# Editing a nanobody against a bacterial ADP-ribosylglycohydrolase

The target was a bacterial ADP-ribosylglycohydrolase, possibly a single domain of it. The site centered on its N-terminal strands and loops.

Target sequence: MSHVCPICAVVLEPMPRYPRYVCENCATRAVTAEGRPLVFGNEGLSGGFIAQYADTGEPYDSHACWIDGIPCHADEHRFGGIVIEVLA

Starting nanobody: EVQLVESGGGLVQPGGSLRLSCAASGGTDSYFAMGWFRQAPGKEREFVAAINLYNGNTAYADSVKGRFTISADNSKNTAYLQMNSLKPEDTAVYYCAKIYLDDDYDWGQGTLVTVSS

A model of the two together, with the target as the first chain:
């Protein structure tokens, strides 16, 4: 069965662990509540979660983000990388 | 129980047009999108188009891009699929769907579209 991106409606492969995940293109548009762009990544060798303001590189100490005004949660994917899901 | 009522199917010649409608009942339901899927004989149900009801974003299967247009009227809980430049390979039963977060779906009964000379 298909997964539909909850932001842009594009069809994607389902991820049962992350049923509300957004597509890669929408993930690149994540911003803070104030509209500042964010980037996410993994920490060092053991994985982990890092968020930074894209314009300054400063740490963003939160998992919360917004895409097209829709509140989302960014976190580490089980197999590495980052997944962003809309909040239920 | 949610009901979806599709209409607008029929027989059309290649190159023709049809407009499908899908009216959803029960206006307090928490779906985020409506979409169209289709199933040709002997094939699995495939995605055609979807529209996000919050922001109006649309997406289409590659096979229909440029020919089909999805739209919605939220005041009527209705989605539309305008199908232009129809081809024989578009022949299928077309199903409307309510699309929920967590990959849950409610389906209509389907409307047959036949594209033949």
């Amino acid at each position: 069965m298909s997964h539909v991106c909850p932001i842009c409606a594009v069809v994607l492969e389902p991820m049962p662990r992350y049923p509300r995940y957004v597509c890669e293109n929408c993930a690149t548009r994540a911003v803070t509540a104030e509209g500042r762009p964010l980037v996410f990544g993994n920490e060092g060798l053991s994985g982990g979660f890092i968020a930074q303001y894209a314009d300054t590189g400063e740490p963003y100490d939160s998992h919360a983000c917004w895409i097209d005004g829709i509140p989302c949660h960014a976190d580490e994917h089980r197999f590495g990388g980052i997944v962003i899901e809309v909040l239920a | 129980e949610v009901q979806l009522v599709e209409s607008g199917g029929g027989l059309v010649q290649p190159g023709g047009s049809l407009r499908l409608s899908c009216a959803a009942s029960g206006g307090t339901d928490s779906y985020f999108a409506m979409g169209w899927f289709r199933q040709a004989p002997g094939k699995e149900r495939e995605f055609v188009a979807a529209i996000n009801l919050y922001n109006g974003n649309t997406a289409y299967a590659d096979s229909v891009k440029g020919r089909f247009t999805i739209s919605a009227d939220n005041s009527k809980n209705t989605a539309y699929l305008q199908m232009n430049s129809l081809k024989p390979e578009d022949t299928a039963v077309y199903y409307c769907a309510k699309i929920y977060l967590d990959d849950d779906y409610d389906w209509g009964q389907g409307t047959l579209v036949t594209v033949s000379s």

Structures and outcomes were computed, not measured, so read every binding effect as a prediction. Numbering runs sequentially along each chain, without an antibody scheme.

Initially, the nanobody's CDR2 hydrogen-bonded to the backbone of target P6 and I7, while CDR3 lay against target M1 to V4, P6, P19, R20 and V86. All edits were to the nanobody.

## 1. Positions 33 and 103

A to I at position 33, with D to N at position 103, ranked better and became the running best. In CDR1, alanine had made no steady contact, whereas isoleucine reached the nonpolar target P6 and A9. In CDR3, N103 kept aspartate's contacts with target H3 and added hydrogen bonds to the backbone of V4 and P19, plausibly because an amide can donate as well as accept.

Elsewhere, binder Y54 met target I70, binder N55 bonded to target D68, and binder F32 lost its contacts. Neither edit could be credited alone.

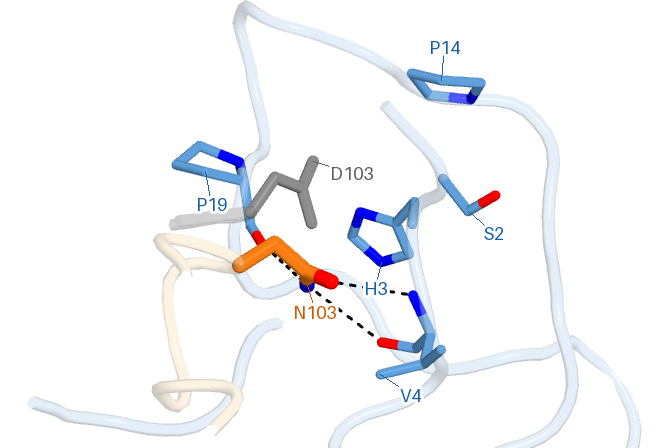
D to N at position 103 near target H3, V4 and P19, with the old side chain gray, the new one orange and target residues blue. Dashes in these pictures mark polar contacts in a single prediction; the discussion ignores those that don't recur across predictions.

## 2. Positions 54 and 103

Y to P at position 54 and N to S at position 103 ranked far worse, yielding no reliable pose. Proline removed the ring resting on target I70 and may have constrained CDR2. Serine was probably too short to reproduce all of asparagine's hydrogen bonding.

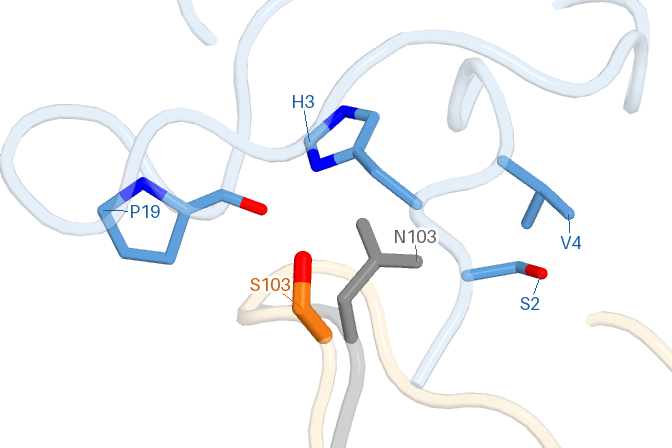
N to S at position 103 near target H3, V4 and P19, overlaid on the earlier pose.

## 3. Positions 101 and 103

Combining L to K at position 101 with N to F at position 103 was predicted to be strongly deleterious. The binding position became uncertain. Lysine brought charge where leucine had covered nonpolar target P6 and V86, and phenylalanine's ring could not replace the amide's hydrogen bonds.

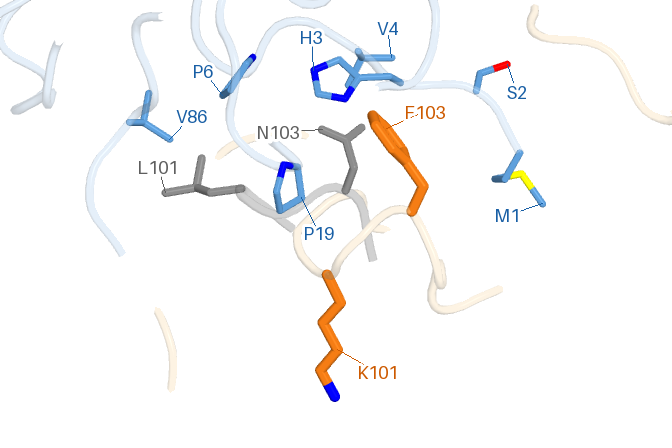
L to K at position 101 and N to F at position 103 near target H3, P6 and V86, overlaid on the earlier pose.

## 4. Positions 52 and 58

The variant with N to L at position 52 and T to P at position 58 ranked far worse and had no dependable placement. Leucine's side chain could not maintain asparagine's bonds to the backbone of target P6 and I7. Binder T58 had only grazed target C8, but proline may have distorted CDR2.

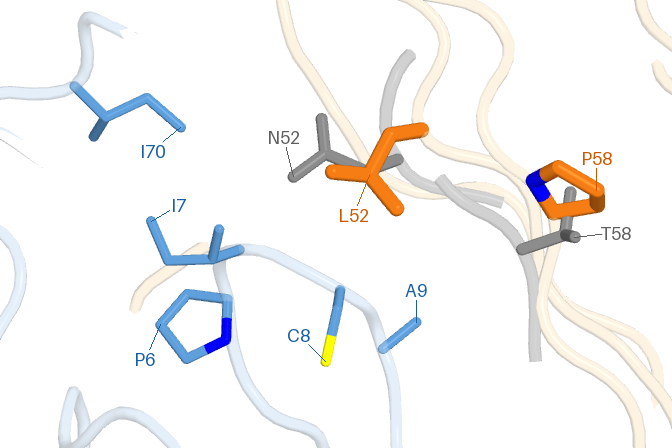
N to L at position 52 and T to P at position 58 near target P6, I7 and C8.

## 5. Positions 55 and 59

N to M at position 55, alongside A to I at position 59, also ranked far worse, leaving the complex uncertain. Methionine removed the amide linking CDR2 to target D68 and the I7 backbone. Isoleucine may have crowded target A9 and V10, where alanine had fitted.

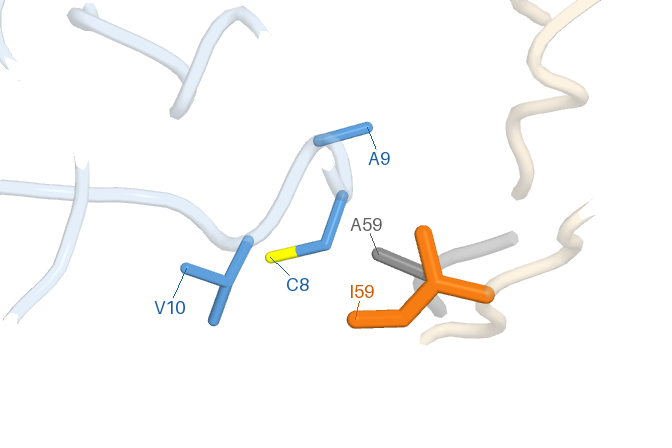
A to I at position 59 beside target C8, A9 and V10.

## 6. Positions 33 and 58

The prediction for I to V at position 33 with T to N at position 58 was strongly deleterious. The shorter valine touched target V4 instead of P6 and A9, and binder N55 lost its bond to target D68. Position 58 still only brushed target C8, making the altered packing at 33 the more visible suspect.

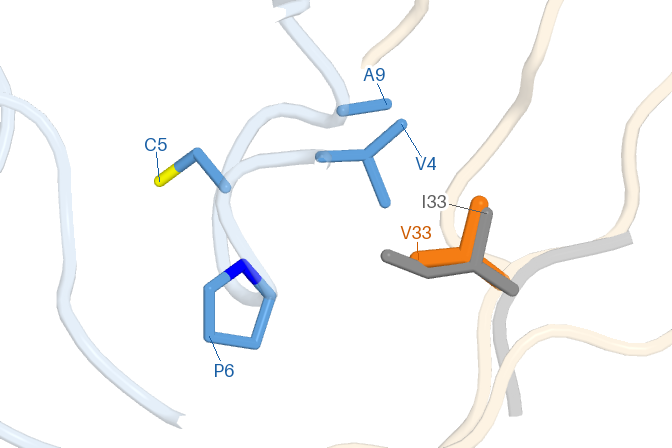
I to V at position 33 near target V4, P6 and A9.

## 7. Positions 33 and 99

Pairing I to V at position 33 with I to T at position 99 ranked far worse. No trustworthy pose emerged. Both edits shrank hydrophobic side chains, probably weakening coverage of target P6, A9 and V4, and threonine added polarity beside V4.

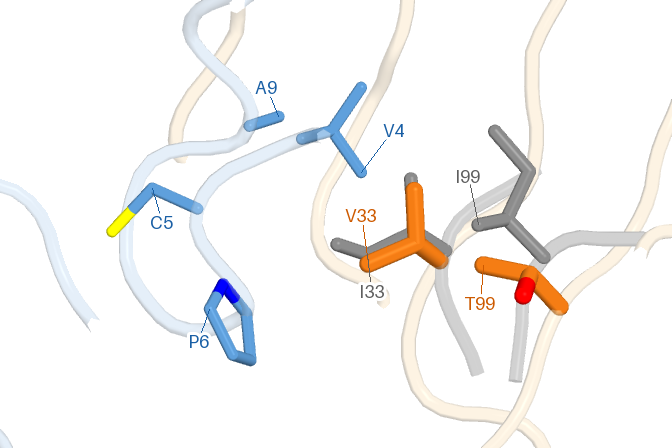
I to V at position 33 and I to T at position 99 near target V4, P6 and A9, overlaid on the earlier pose.

## 8. Positions 29 and 101

D to E at position 29 and L to M at position 101 were together predicted to be beneficial, and both were carried forward. Neither acidic residue contacted the target steadily. Methionine preserved leucine's packing on target P6 and V86 and extended to A88, as suited a longer, flexible, nonpolar chain. Binder Y31 also gained contact with target I70 and P71, so the gain may have been partly indirect.

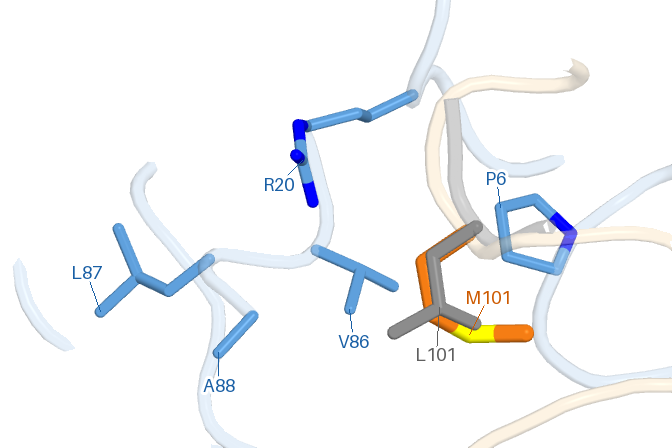
L to M at position 101 near target P6, V86 and A88.

## 9. Positions 54 and 59

With Y to T at position 54 and A to T at position 59, the variant ranked worse. T54 still touched target I70. T59 retained packing on target A9 and V10 and added hydrogen bonds to the C8 and V10 backbone. Those bonds may not have offset losing tyrosine's broad surface or burying a hydroxyl.

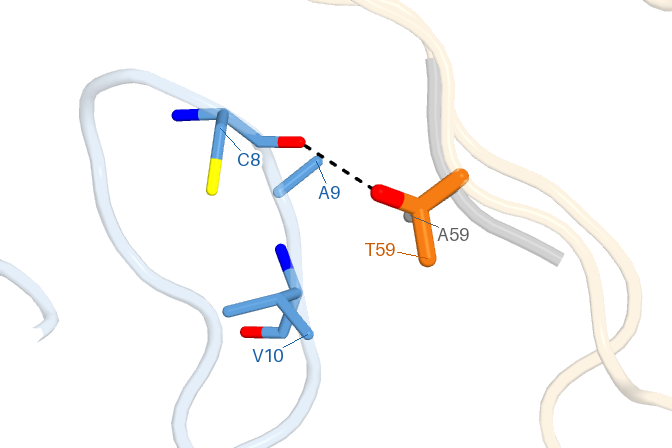
A to T at position 59 beside target C8, A9 and V10.

## 10. Positions 31 and 103

Y to V at position 31 plus N to M at position 103 ranked far worse and could not be placed reliably. Valine offered less surface for target I70 and P71, while methionine lacked the amide that had engaged target H3, V4 and P19.

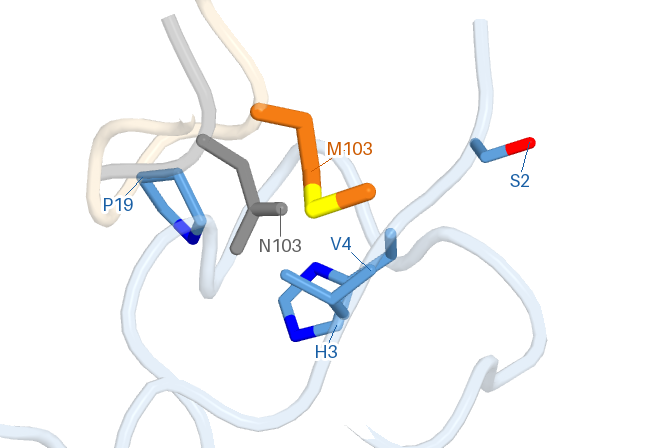
N to M at position 103 near target H3, V4 and P19, overlaid on the earlier pose.

## 11. Positions 103 and 105

N to S at position 103 and Y to V at position 105 were predicted to be strongly deleterious. Serine kept hydrogen bonds to target H3 and the P19 backbone, but lost the V4 bond and H3 packing. Valine gave up tyrosine's packing on target M1 and its bond to the S2 backbone. Together they apparently loosened CDR3's hold on the target's N-terminus.

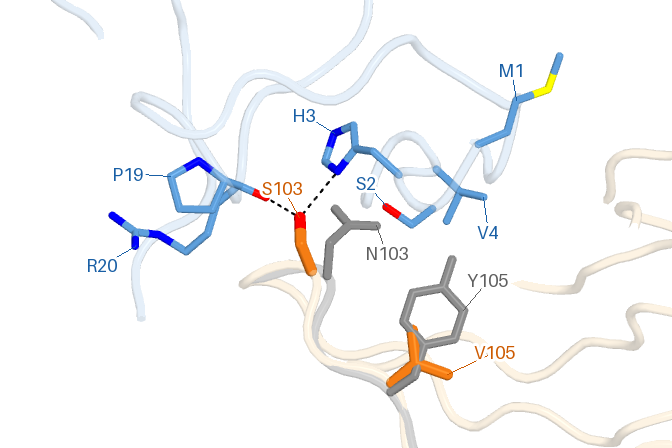
N to S at position 103 and Y to V at position 105 near target M1, S2, H3 and V4.

## 12. Positions 31 and 59

Y to F at position 31, joined by A to R at position 59, ranked worse. F31 still lay against target I70 and P71, and R59 against target A9 and V10. The contacts did not explain the decline, though arginine's charge may have suited that nonpolar patch poorly.

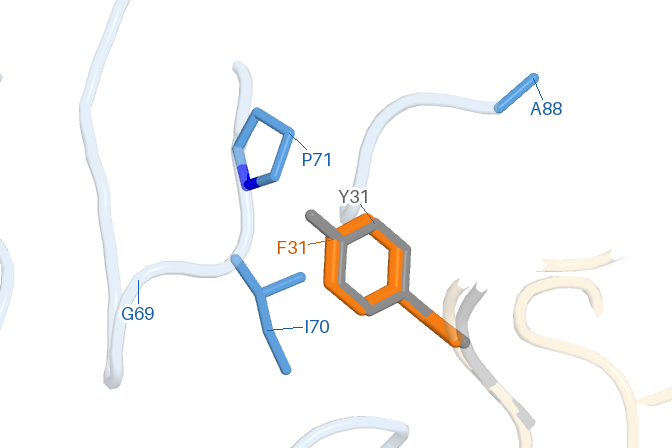
Y to F at position 31 beside target I70 and P71.

## 13. Positions 31 and 57

Y to F at position 31 with N to R at position 57 ranked better, becoming the running best. F31 again preserved the ring's contacts. R57 lost asparagine's bond to the target I7 backbone, kept touching C8, and replaced a hydrogen bond to D68 with a salt bridge, despite the nearby positive target R29. Since variant 12 shared F31, the contrast suggested that arginine was better placed here, beside an acidic partner.

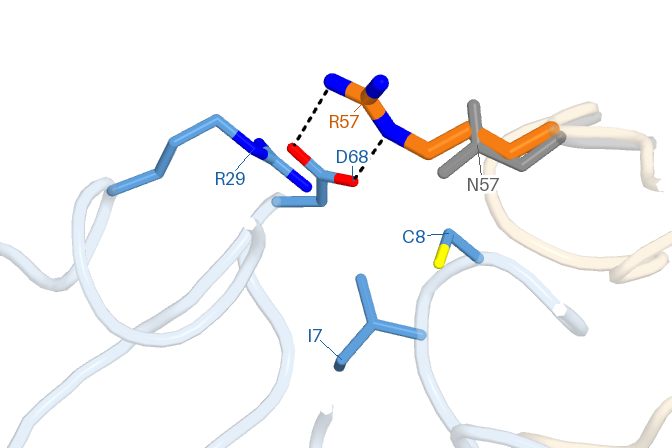
N to R at position 57 near target C8, R29 and D68.

## 14. Positions 54 and 102

Y to G at position 54 and D to Y at position 102 ranked far worse, without a credible pose. Glycine left no side chain to cover target I70. Binder D102 had rested against target R20, so tyrosine removed a complementary charge and added bulk.

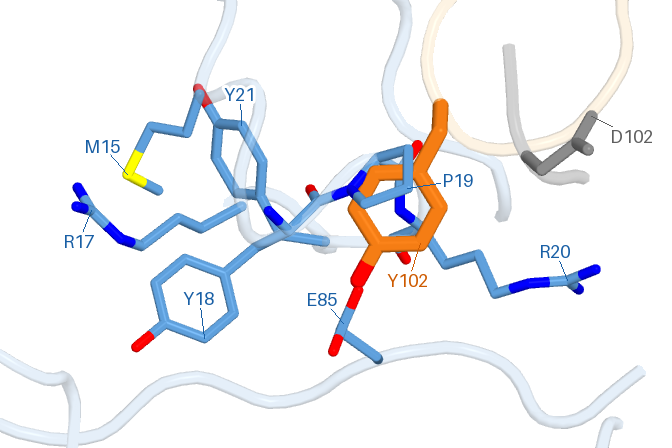
D to Y at position 102 near target P19 and R20, overlaid on the earlier pose.

## 15. Positions 54 and 57

The combination of Y to Q at position 54 and R to W at position 57 was predicted to be strongly deleterious, and its placement was unresolved. Glutamine offered target I70 a polar group instead of a ring, while tryptophan could not form the salt bridge with target D68.

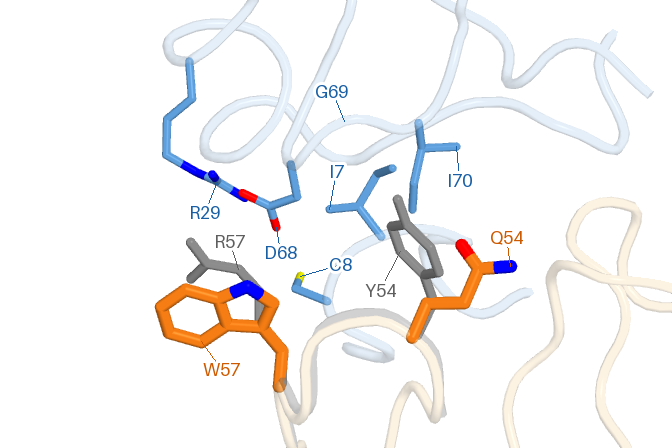
Y to Q at position 54 and R to W at position 57 near target D68 and I70, overlaid on the earlier pose.

## 16. Positions 59 and 105

A to Y at position 59 with Y to F at position 105 ranked far worse and gave no convincing complex. Tyrosine may have been too large beside target A9 and V10. Phenylalanine kept a ring for target M1 but lacked the hydroxyl that had probably bonded to the S2 backbone.

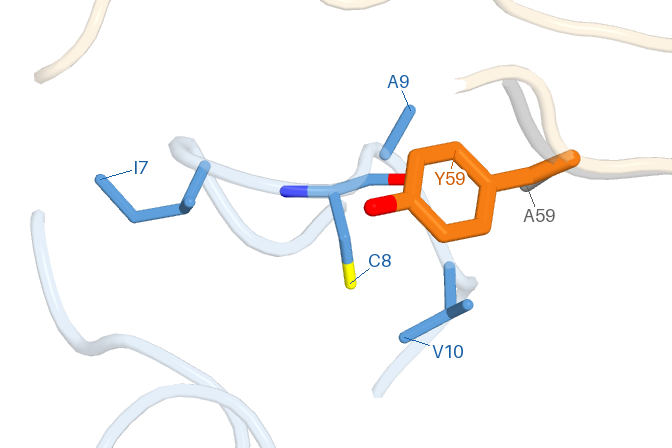
A to Y at position 59 near target A9 and V10, overlaid on the earlier pose.

## The resulting design

Variant 13 was the overall best, ranking far better than the start with a confidently predicted interface. It carried E29, F31, I33, R57, M101 and N103.

Final nanobody: EVQLVESGGGLVQPGGSLRLSCAASGGTESFFIMGWFRQAPGKEREFVAAINLYNGRTAYADSVKGRFTISADNSKNTAYLQMNSLKPEDTAVYYCAKIYMDNDYDWGQGTLVTVSS

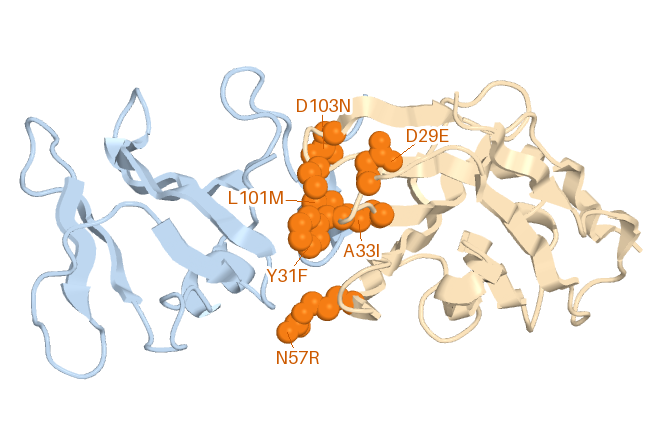
The final complex, with the target pale blue, the binder pale orange and side chains differing from the start as orange spheres.

## What this target wants from a binder

Because edits came in pairs, individual preferences remained inferences. The predictions favored hydrophobic coverage: aromatic binder residues at 31 and 54 against target I70, I33 against target P6 and A9, I99 against target V4, and M101 against target P6 and V86. Unedited framework F47 and W107 covered target V11 and M1.

They also favored well-placed polar groups on the binder: N52 and N55 along the target backbone around I7, N103 at target H3, V4 and P19, and Y105 at the target's N-terminus. Binder R57 and D102 complemented target D68 and R20, respectively.

The predictions argued against enlarging binder A59, shrinking the hydrophobic side chains, placing charge against nonpolar patches, putting proline in CDR2, or trading the backbone-binding amides for nonpolar groups.